# Side-chain swaps in an antibody Fv against a DUF4160 domain-containing protein

The binder covers a patch of loops, bordered by strands and a bit of helix, on a DUF4160 domain-containing protein from Chloroflexota.

Target sequence: MTPTIHGPAWMPPKIIYLHNQSDQNVHVHMNTGTYRLDAHRSMKFVATVLDYPQVKALIDEGVLTWEKL

Starting Fv: VH: EVQLVQSGAEVKKPGSSVKVSCKASGYSLTGSRMHWVRQAPGQSLEWIGYIDVEDGKADYNQKFKNRATLTVDNPTNTAYMELSSLRSEDTAFYYCVNSSLASSYWGQGTLVTVSS VL: DIQLTQSPSTLSASVGDRVTITCRASESVSKFGLDELTWFQQKPGKAPKLLMYAASRLASGVPSRFSGSGSGTEFTLTISSLQPDDFATYYCQQRKNNPRSFGQGTKVEVK

Predicted structure:
Amino acid sequence: MTPTIHGPAWMPPKIIYLHNQSDQNVHVHMNTGTYRLDAHRSMKFVATVLDYPQVKALIDEGVLTWEKL
Amino acid sequence: EVQLVQSGAEVKKPGSSVKVSCKASGYSLTGSRMHWVRQAPGQSLEWIGYIDVEDGKADYNQKFKNRATLTVDNPTNTAYMELSSLRSEDTAFYYCVNSSLASSYWGQGTLVTVSS
Amino acid sequence: DIQLTQSPSTLSASVGDRVTITCRASESVSKFGLDELTWFQQKPGKAPKLLMYAASRLASGVPSRFSGSGSGTEFTLTISSLQPDDFATYYCQQRKNNPRSFGQGTKVEVK
């Protein structure tokens, strides 16, 4: 018999680190606001940030990288 | 086209100061860091520091911390590097450098000669 | 502070030769899964020109005979078939930590 107990009905959003690998400040534009990610700094974001076209393009270029928290 | 145009060569006496300018054209400096690097004749490159153009804050190589001053004038799109208490070993080409990950734009270099 | 040591300091070569230049870092230059190791080419009287970034990525407009490899502390720049335009001095740079630092340079000269 498989346990019927599920995890909590609510789950916290997954958090990732977004890393700015470049020498330029990056202004990450989300529906919740604009966030300045300084050159060579890291910032925590909800994982859905990776779905934004701006962020996807910068990751493809290697300007941004990311890792799970 | 992005260009960084630096001020002309300088001949200075020991103990004096020099201020090198770096004007950007075809590119706004906003949102970027301007780095300064020097190269003594026949030697390798040495990082002096950078200025964050957006907030005006600078970070310096400890070797130059009390002698170098980096500033930016946003209306003229011009960065400045001032080096005080000059010594003969400060004789070098001084470069302004604006880089992203995949690009690096260098000024033409400014020869500063320090001799008595 | 991260020191970079290049070898050799001077290299004599002929057109068509395979040339390999080594850059060794005193500590890892890896940051967030990217090696912060950059290669420049410099000709006399000119500013350095970007060749490679992130250890192995070719800069725009740089011929494909240039390639980079390595990770962590040990990196190489390779020219698969040396051309007349390639006689120059080559520098590695680390961008992981401030103060940023450069190798001492490798002069590639005509044999």
């Amino acid at each position: 018999m498989t346990p019927t107990i599920h995890g909590p009905a609510w789950m916290p959003p997954k958090i990732i680190y977004l890393h700015n690998q470049s020498d330029q400040n990056v202004h990450v534009h989300m529906n919740t606001g604009t966030y300045r990610l300084d050159a060579h700094r890291s910032m925590k974001f909800v994982a859905t940030v990776l779905d934004y076209p701006q962020v996807k393009a910068l990751i493809d270029e290697g300007v941004l990288t990311w890792e799970k928290l | 086209e992005v260009q960084l145009v630096q001020s002309g060569a300088e001949v200075k006496k020991p103990g004096s100061s020099v201020k090198v300018s770096c004007k950007a054209s075809g590119y706004s400096l906003t949102g970027s860091r301007m780095h300064w690097v020097r190269q003594a004749p026949g030697q390798s490159l040495e990082w002096i520091g950078y200025i964050d153009v957006e907030d005006g804050k600078a970070d310096y190589n400890q070797k130059f911390k009390n002698r170098a001053t980096l500033t930016v004038d946003n209306p003229t799109n011009t960065a400045y590097m001032e080096l005080s208490s000059l010594r003969s070993e400060d004789t070098a080409f001084y470069y302004c450098v604006n880089s992203s990950l995949a690009s690096s734009y260098w000024g033409q270099g400014t020869l500063v000669t320090v001799s008595s | 502070d991260i020191q970079l040591t290049q070898s050799p300091s001077t290299l004599s070569a002929s057109v068509g030769d395979r040339v390999t230049i080594t850059c060794r870092a005193s500590e890892s230059v890896s940051k967030f899964g990217l090696d912060e190791l950059t290669w420049f080419q410099q000709k006399p009287g000119k500013a350095p020109k970007l060749l490679m970034y992130a250890a192995s990525r070719l800069a725009s407009g740089v011929p494909s005979r240039f390639s980079g490899s390595g990770s962590g502390t040990e990196f190489t720049l390779t020219i698969s078939s040396l051309q007349p335009d390639d006689f120059a001095t080559y520098y590695c740079q680390q961008r992981k930590n401030n103060p940023r630092s450069f190798g001492q340079g490798t002069k590639v000269e005509v044999k």

Structures and outcomes here are all computed predictions, with no affinity ever measured. Each round is compared with the best design so far, called the reference. Numbering runs sequentially along each chain. The starting Fv has no reliably modelled position on the target.

## Heavy-chain S99→H, light-chain R57→I

What do an imidazole in CDR-H3 and a hydrophobe in CDR-L2 do? They are predicted to impair binding. Neither design docks reliably, so contacts cannot say why.

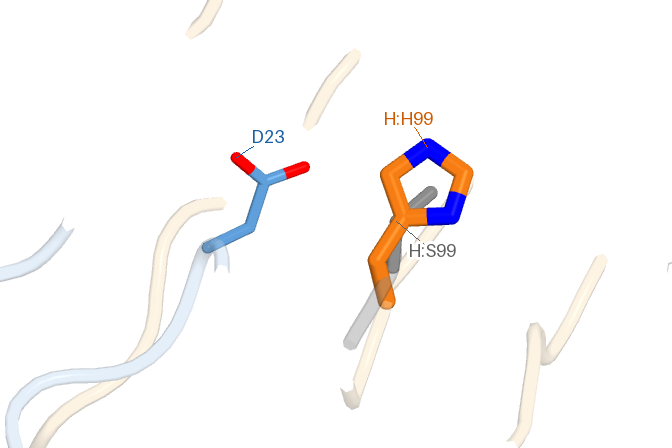
Heavy-chain S99→H near target D23, with the old side chain gray, the new one orange and target residues blue. Here and below, any dashes link polar atoms that lie close in one sampled model; some don't hold up in repeat predictions, and the text doesn't count them.

## Heavy-chain R33→K, light-chain R100→F

What if arginines give way to lysine in CDR-H1 and phenylalanine in CDR-L3? Predicted affinity falls. One swap keeps a positive charge and the other removes one, but the placement remains too uncertain to interpret.

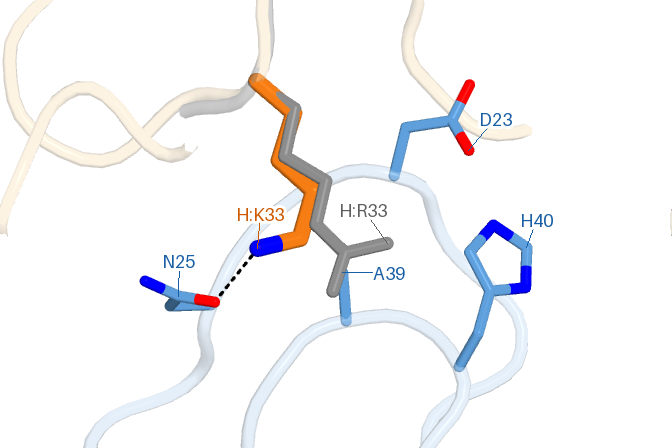
Heavy-chain R33→K with target D23, N25, A39 and H40.

## Heavy-chain S100→K, light-chain K31→T and R100→Y

How does adding a charge to CDR-H3 while removing two from the light chain play out? Predicted binding is essentially unchanged. Heavy-chain K100 only grazes target Q24, and light-chain T31 and Y100 find no lasting partner. The start remains the reference.

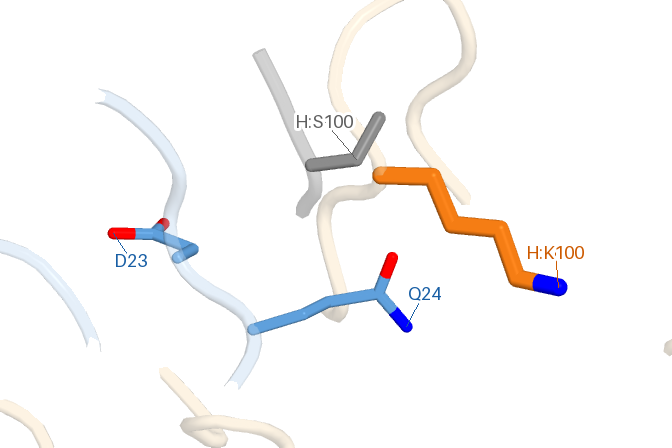
Heavy-chain S100→K with target D23 and Q24.

## Heavy-chain D52→Y and N98→E, light-chain L34→T

What comes of a ring in CDR-H2, an acid in CDR-H3 and a smaller residue in CDR-L1? The combination is predicted to impair binding. With no dependable docking before or after, the cause is unclear.

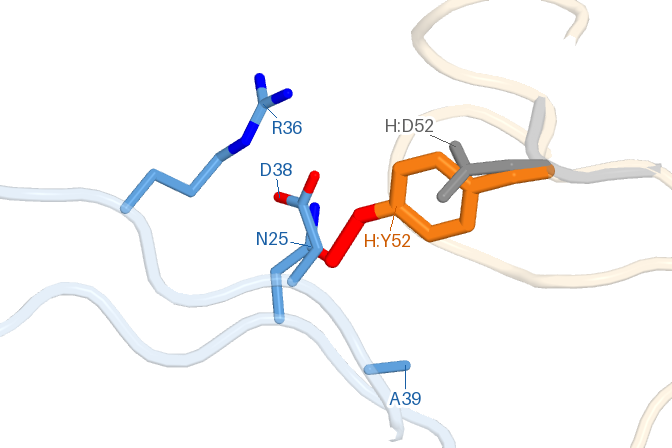
Heavy-chain D52→Y with target N25, R36, D38 and A39, the old binder laid onto the new pose.

## Heavy-chain R33→W, light-chain R57→K

What about tryptophan in CDR-H1 and lysine in CDR-L2? Predicted affinity rises, and this design becomes the reference. The Fv now takes a definite position. Heavy-chain W33 lies against target D23, A39 and H40, with a backbone-to-backbone hydrogen bond to D23. Light-chain K57 hydrogen-bonds to the backbone of target D60 and rests on E61.

A broad, rigid indole plausibly covers its patch better than a flexible arginine, while lysine suits the acidic helix. The swaps come together, so neither earns the credit alone.

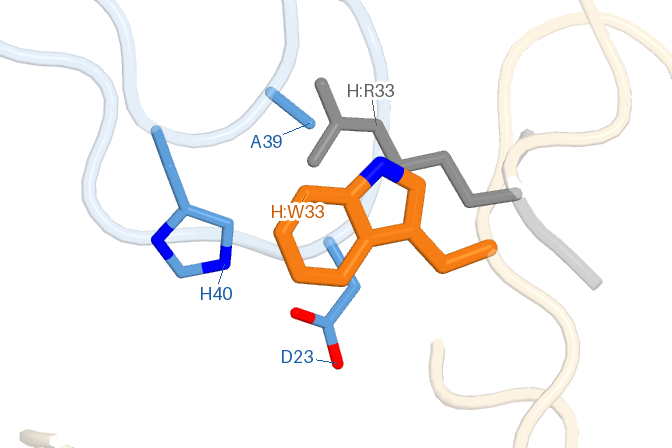
Heavy-chain R33→W with target D23, A39 and H40.

## Heavy-chain W33→R, light-chain L34→F and R100→Y

What happens when arginine returns to CDR-H1 and the light chain gains two rings? Predicted affinity drops, and the docking becomes uncertain again. In the reference, heavy-chain W33 covers its patch, light-chain L34 touches target Q21 and G62, and light-chain R100 forms a salt bridge with D23. Disturbing any of these could account for the loss.

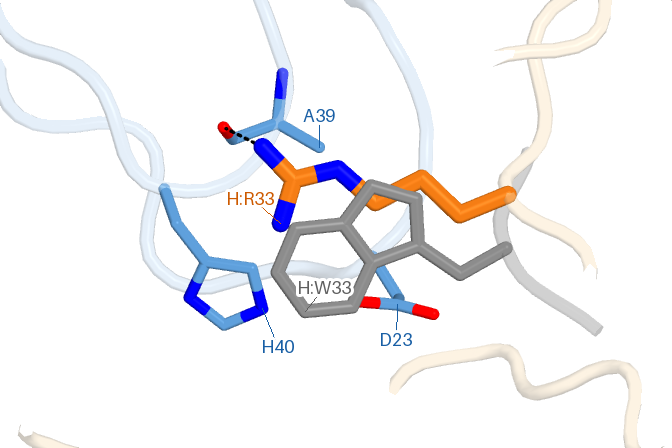
Heavy-chain W33→R with target D23, A39 and H40.

## Light-chain F32→K and E36→D

How does CDR-L1 respond to lysine in place of a ring, plus a shorter acid? The pair is predicted to improve binding and is carried forward. Like the phenylalanine, light-chain K32 leans on target H19 and hydrogen-bonds through backbone to Q21 and T65. It gives up packing against Q21 but adds a hydrogen bond to S42.

Lysine's carbon stem and polar tip may suit these polar strands better than a bare ring. Light-chain residue 36 only brushes Q21 either way, though its contribution cannot be excluded.

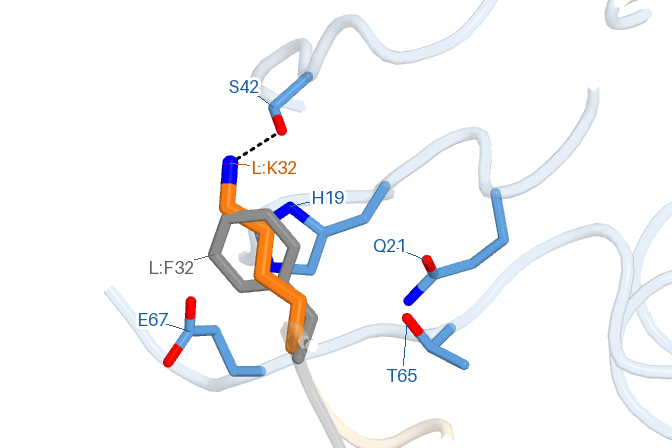
Light-chain F32→K with target H19, Q21, S42, T65 and E67.

## Heavy-chain W33→I and H35→N, light-chain L34→Q

What do two smaller CDR-H1 residues and a polar one in CDR-L1 bring? They are predicted to impair binding. Heavy-chain I33 keeps the tryptophan's partners, and N35 keeps the hydrogen bond to target D23 but loses the histidine's packing there. Light-chain Q34 merely skims E61 and G62, where leucine sat against Q21, G62 and T65.

Elsewhere, heavy-chain Y27 gains contacts with target Q24 and N25, and T30 with N25. Heavy-chain G31 loses its bond to N25, heavy-chain E54 its packing on R36, and light-chain K31 its bond to Q21. A looser fit may underlie the decline.

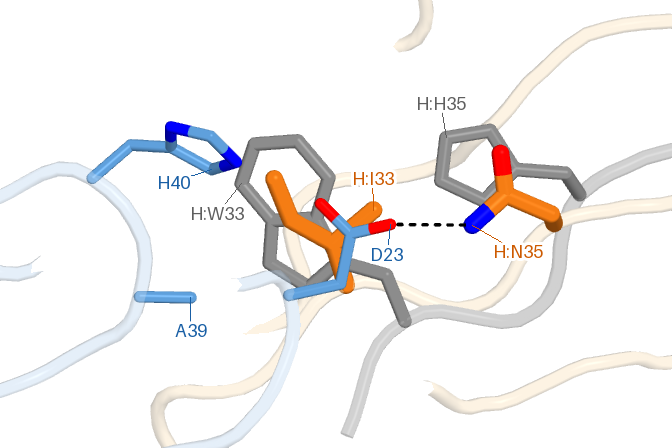
Heavy-chain W33→I and H35→N with target D23, A39 and H40.

## Heavy-chain S99→N, light-chain R100→S

What follows from an amide in CDR-H3 and a serine in CDR-L3? Predicted affinity falls sharply, and the Fv has no settled position. Heavy-chain S99 is marginal to target D23 and Q24, whereas light-chain R100 forms a salt bridge with D23 and a hydrogen bond to H40. Serine has neither that charge nor that reach, making it the likelier cause, though this is not tested alone.

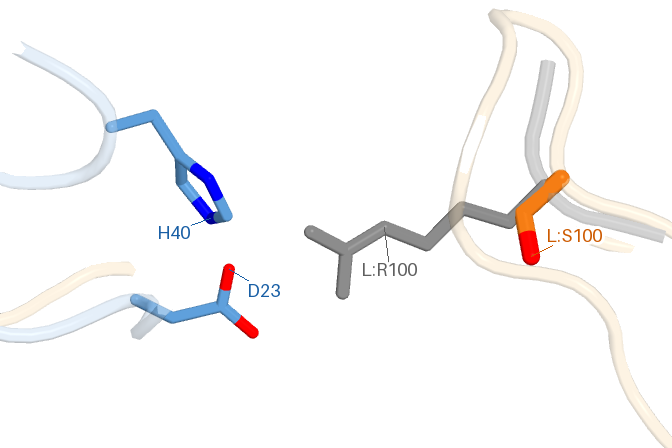
Light-chain R100→S with target D23 and H40, the variant laid onto the earlier design's pose.

## Heavy-chain E54→D, light-chain D36→F

What if a CDR-H2 acid is shortened and a CDR-L1 acid becomes aromatic? This is predicted to impair binding severely, leaving no reliable docking. Heavy-chain E54 lies along target R36 and forms a salt bridge with it, which aspartate may be too short to keep. Phenylalanine could also crowd CDR-L1, where D36 hardly meets Q21.

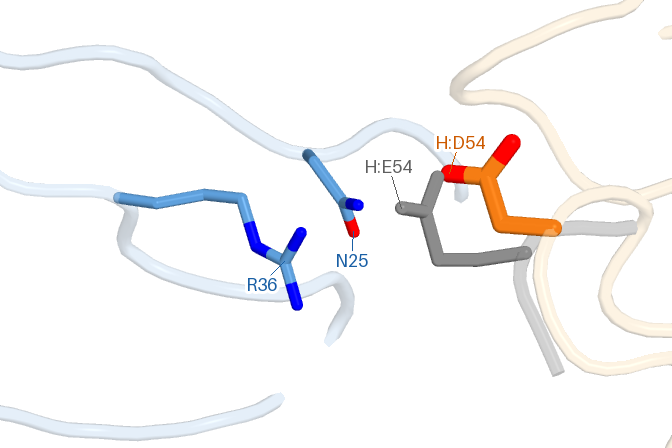
Heavy-chain E54→D with target N25 and R36, the variant laid onto the earlier design's pose.

## Light-chain G33→D, L34→F and R100→H

How do two larger CDR-L1 residues and a CDR-L3 histidine fare? Predicted affinity drops steeply, and the placement becomes doubtful. Light-chain G33 sits at the fringe of target Q21 and T65, and L34 fits against Q21, G62 and T65, so extra bulk may distort the loop. Histidine, short and mostly neutral, is also unlikely to replace arginine's salt bridge to D23.

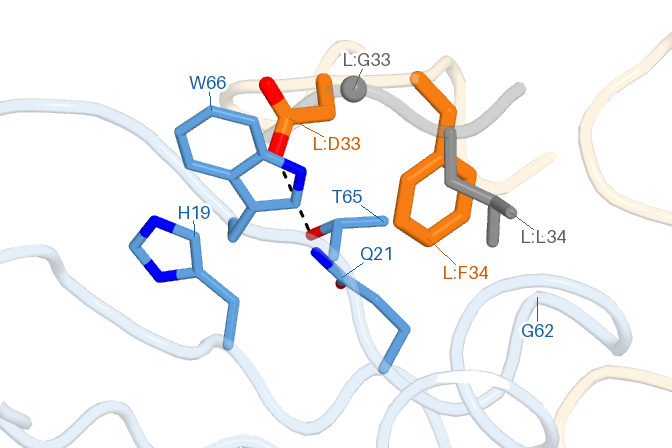
Light-chain L34→F and G33→D with target H19, Q21, G62, T65 and W66.

## Heavy-chain S32→Y, W33→L and L101→Y

What results from trading the CDR-H1 tryptophan for leucine and adding tyrosines beside it and in CDR-H3? Predicted affinity falls a long way, with no trustworthy docking. Heavy-chain S32 only grazes target D23 and Q24, W33 covers D23, A39 and H40, and L101 nestles against G62 and V63. Leucine offers less surface than tryptophan, and either tyrosine might be too large.

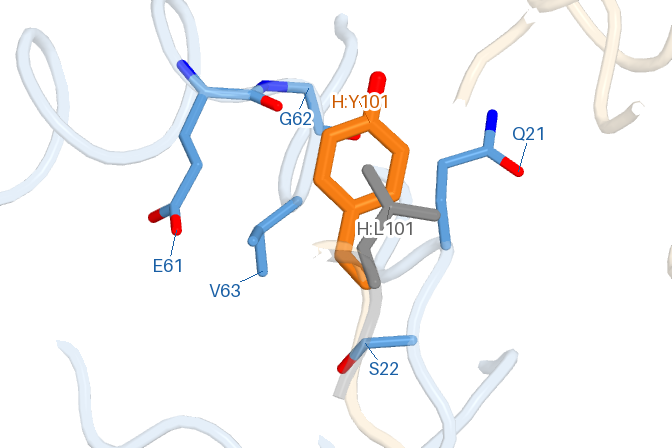
Heavy-chain L101→Y with target Q21, S22, E61, G62 and V63, the variant laid onto the earlier design's pose.

## Heavy-chain G31→S, light-chain D36→E

What does slight growth in CDR-H1 and CDR-L1 do? It is predicted to impair binding greatly. Heavy-chain S31 keeps the backbone bond to target N25, and light-chain E36 still just brushes Q21. Heavy-chain E54 and S99 gain hydrogen bonds to N25 and D23, respectively, while heavy-chain H35 loses its packing on D23 and light-chain L34 its contact with G62. These modest shifts do not explain so large a loss.

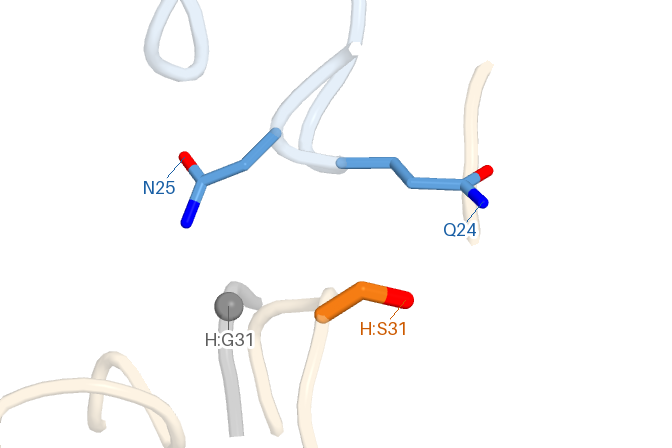
Heavy-chain G31→S with target Q24 and N25.

## Heavy-chain D52→N, S100→F and S103→K

What about neutralizing a CDR-H2 acid and giving CDR-H3 a ring and a lysine? Predicted affinity rises, making this the new reference. Heavy-chain F100 rests on target Q24, as serine did, and adds a backbone-to-backbone hydrogen bond with D23. Heavy-chain positions 52 and 103 have no persistent target contact before or after.

Heavy-chain L101 now reaches target S22, light-chain Y53 bonds to the E61 backbone, and light-chain R95 forms a salt bridge with D23, although heavy-chain H35 stops packing there. The ring may reseat CDR-H3, and the added net positive charge may suit this site's acids, but no swap is isolated.

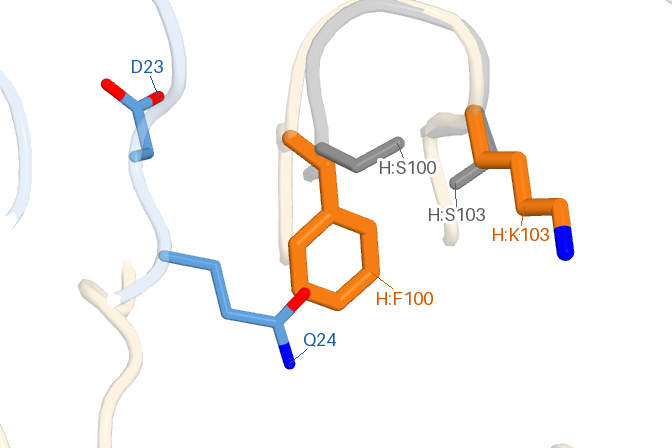
Heavy-chain S100→F and S103→K with target D23 and Q24.

## Heavy-chain G31→L and L101→Y, light-chain K31→L

How do leucines in CDR-H1 and CDR-L1 combine with tyrosine in CDR-H3? Predicted affinity falls heavily, and the docking is no longer reliable. In the reference, heavy-chain G31 and light-chain K31 make backbone hydrogen bonds to target N25 and Q21, respectively, and heavy-chain L101 fits against S22, G62 and V63. Replacing glycine may strain its loop, and tyrosine may overfill the leucine's space.

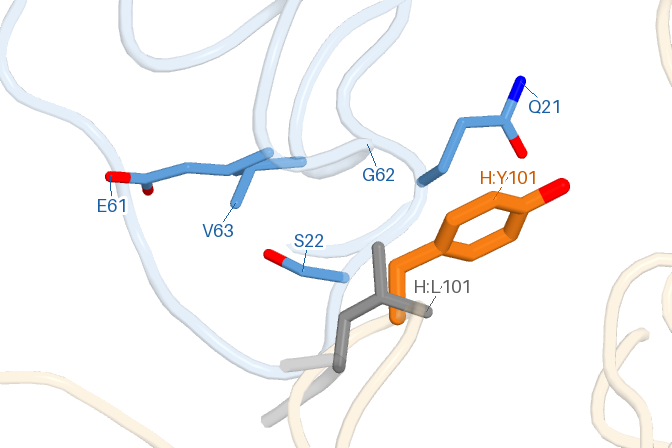
Heavy-chain L101→Y with target Q21, S22, E61, G62 and V63.

## The resulting design

The best design carries heavy-chain R33→W, D52→N, S100→F and S103→K with light-chain F32→K, E36→D and R57→K. It is predicted to bind far better than the start, with moderate confidence in the modelled interface.

Final Fv: VH: EVQLVQSGAEVKKPGSSVKVSCKASGYSLTGSWMHWVRQAPGQSLEWIGYINVEDGKADYNQKFKNRATLTVDNPTNTAYMELSSLRSEDTAFYYCVNSFLAKSYWGQGTLVTVSS VL: DIQLTQSPSTLSASVGDRVTITCRASESVSKKGLDDLTWFQQKPGKAPKLLMYAASKLASGVPSRFSGSGSGTEFTLTISSLQPDDFATYYCQQRKNNPRSFGQGTKVEVK

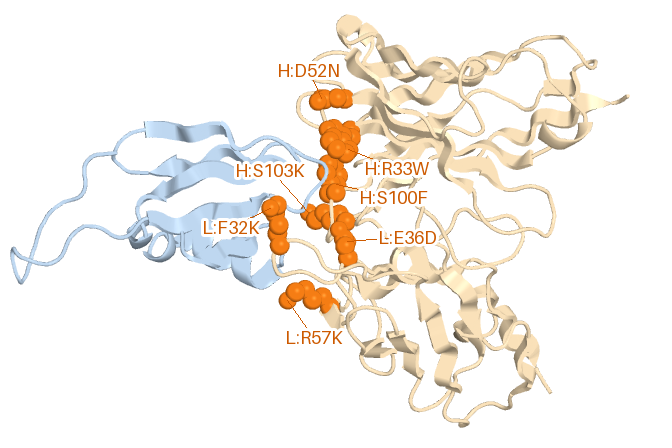
The final complex, target pale blue and binder pale orange, with side chains that differ from the start as orange spheres.

## What this target wants

The predictions favor a binder built around target D23. Light-chain R95 and R100 supply positive charge, heavy-chain H35 a hydrogen bond, and heavy-chain W33 and F100 backbone bonds, with their rings covering A39, H40 and Q24. Heavy-chain L101 and light-chain L34 provide medium-sized hydrophobes around G62.

At the edges, the models favor a long acid at heavy-chain 54 for target R36 and glycine at heavy-chain 31 beside N25. Light-chain K31 and K32 hold Q21 through backbone bonds, with K32 also meeting H19 and T65, while light-chain K57 and framework Y53 engage the D60–E61 helix.

The predictions argue against removing light-chain R100 from the docked interface, shortening heavy-chain E54, replacing heavy-chain W33 or G31, or putting rings at heavy-chain 101 and light-chain 34. Every round combines swaps, so each single-position preference remains an inference.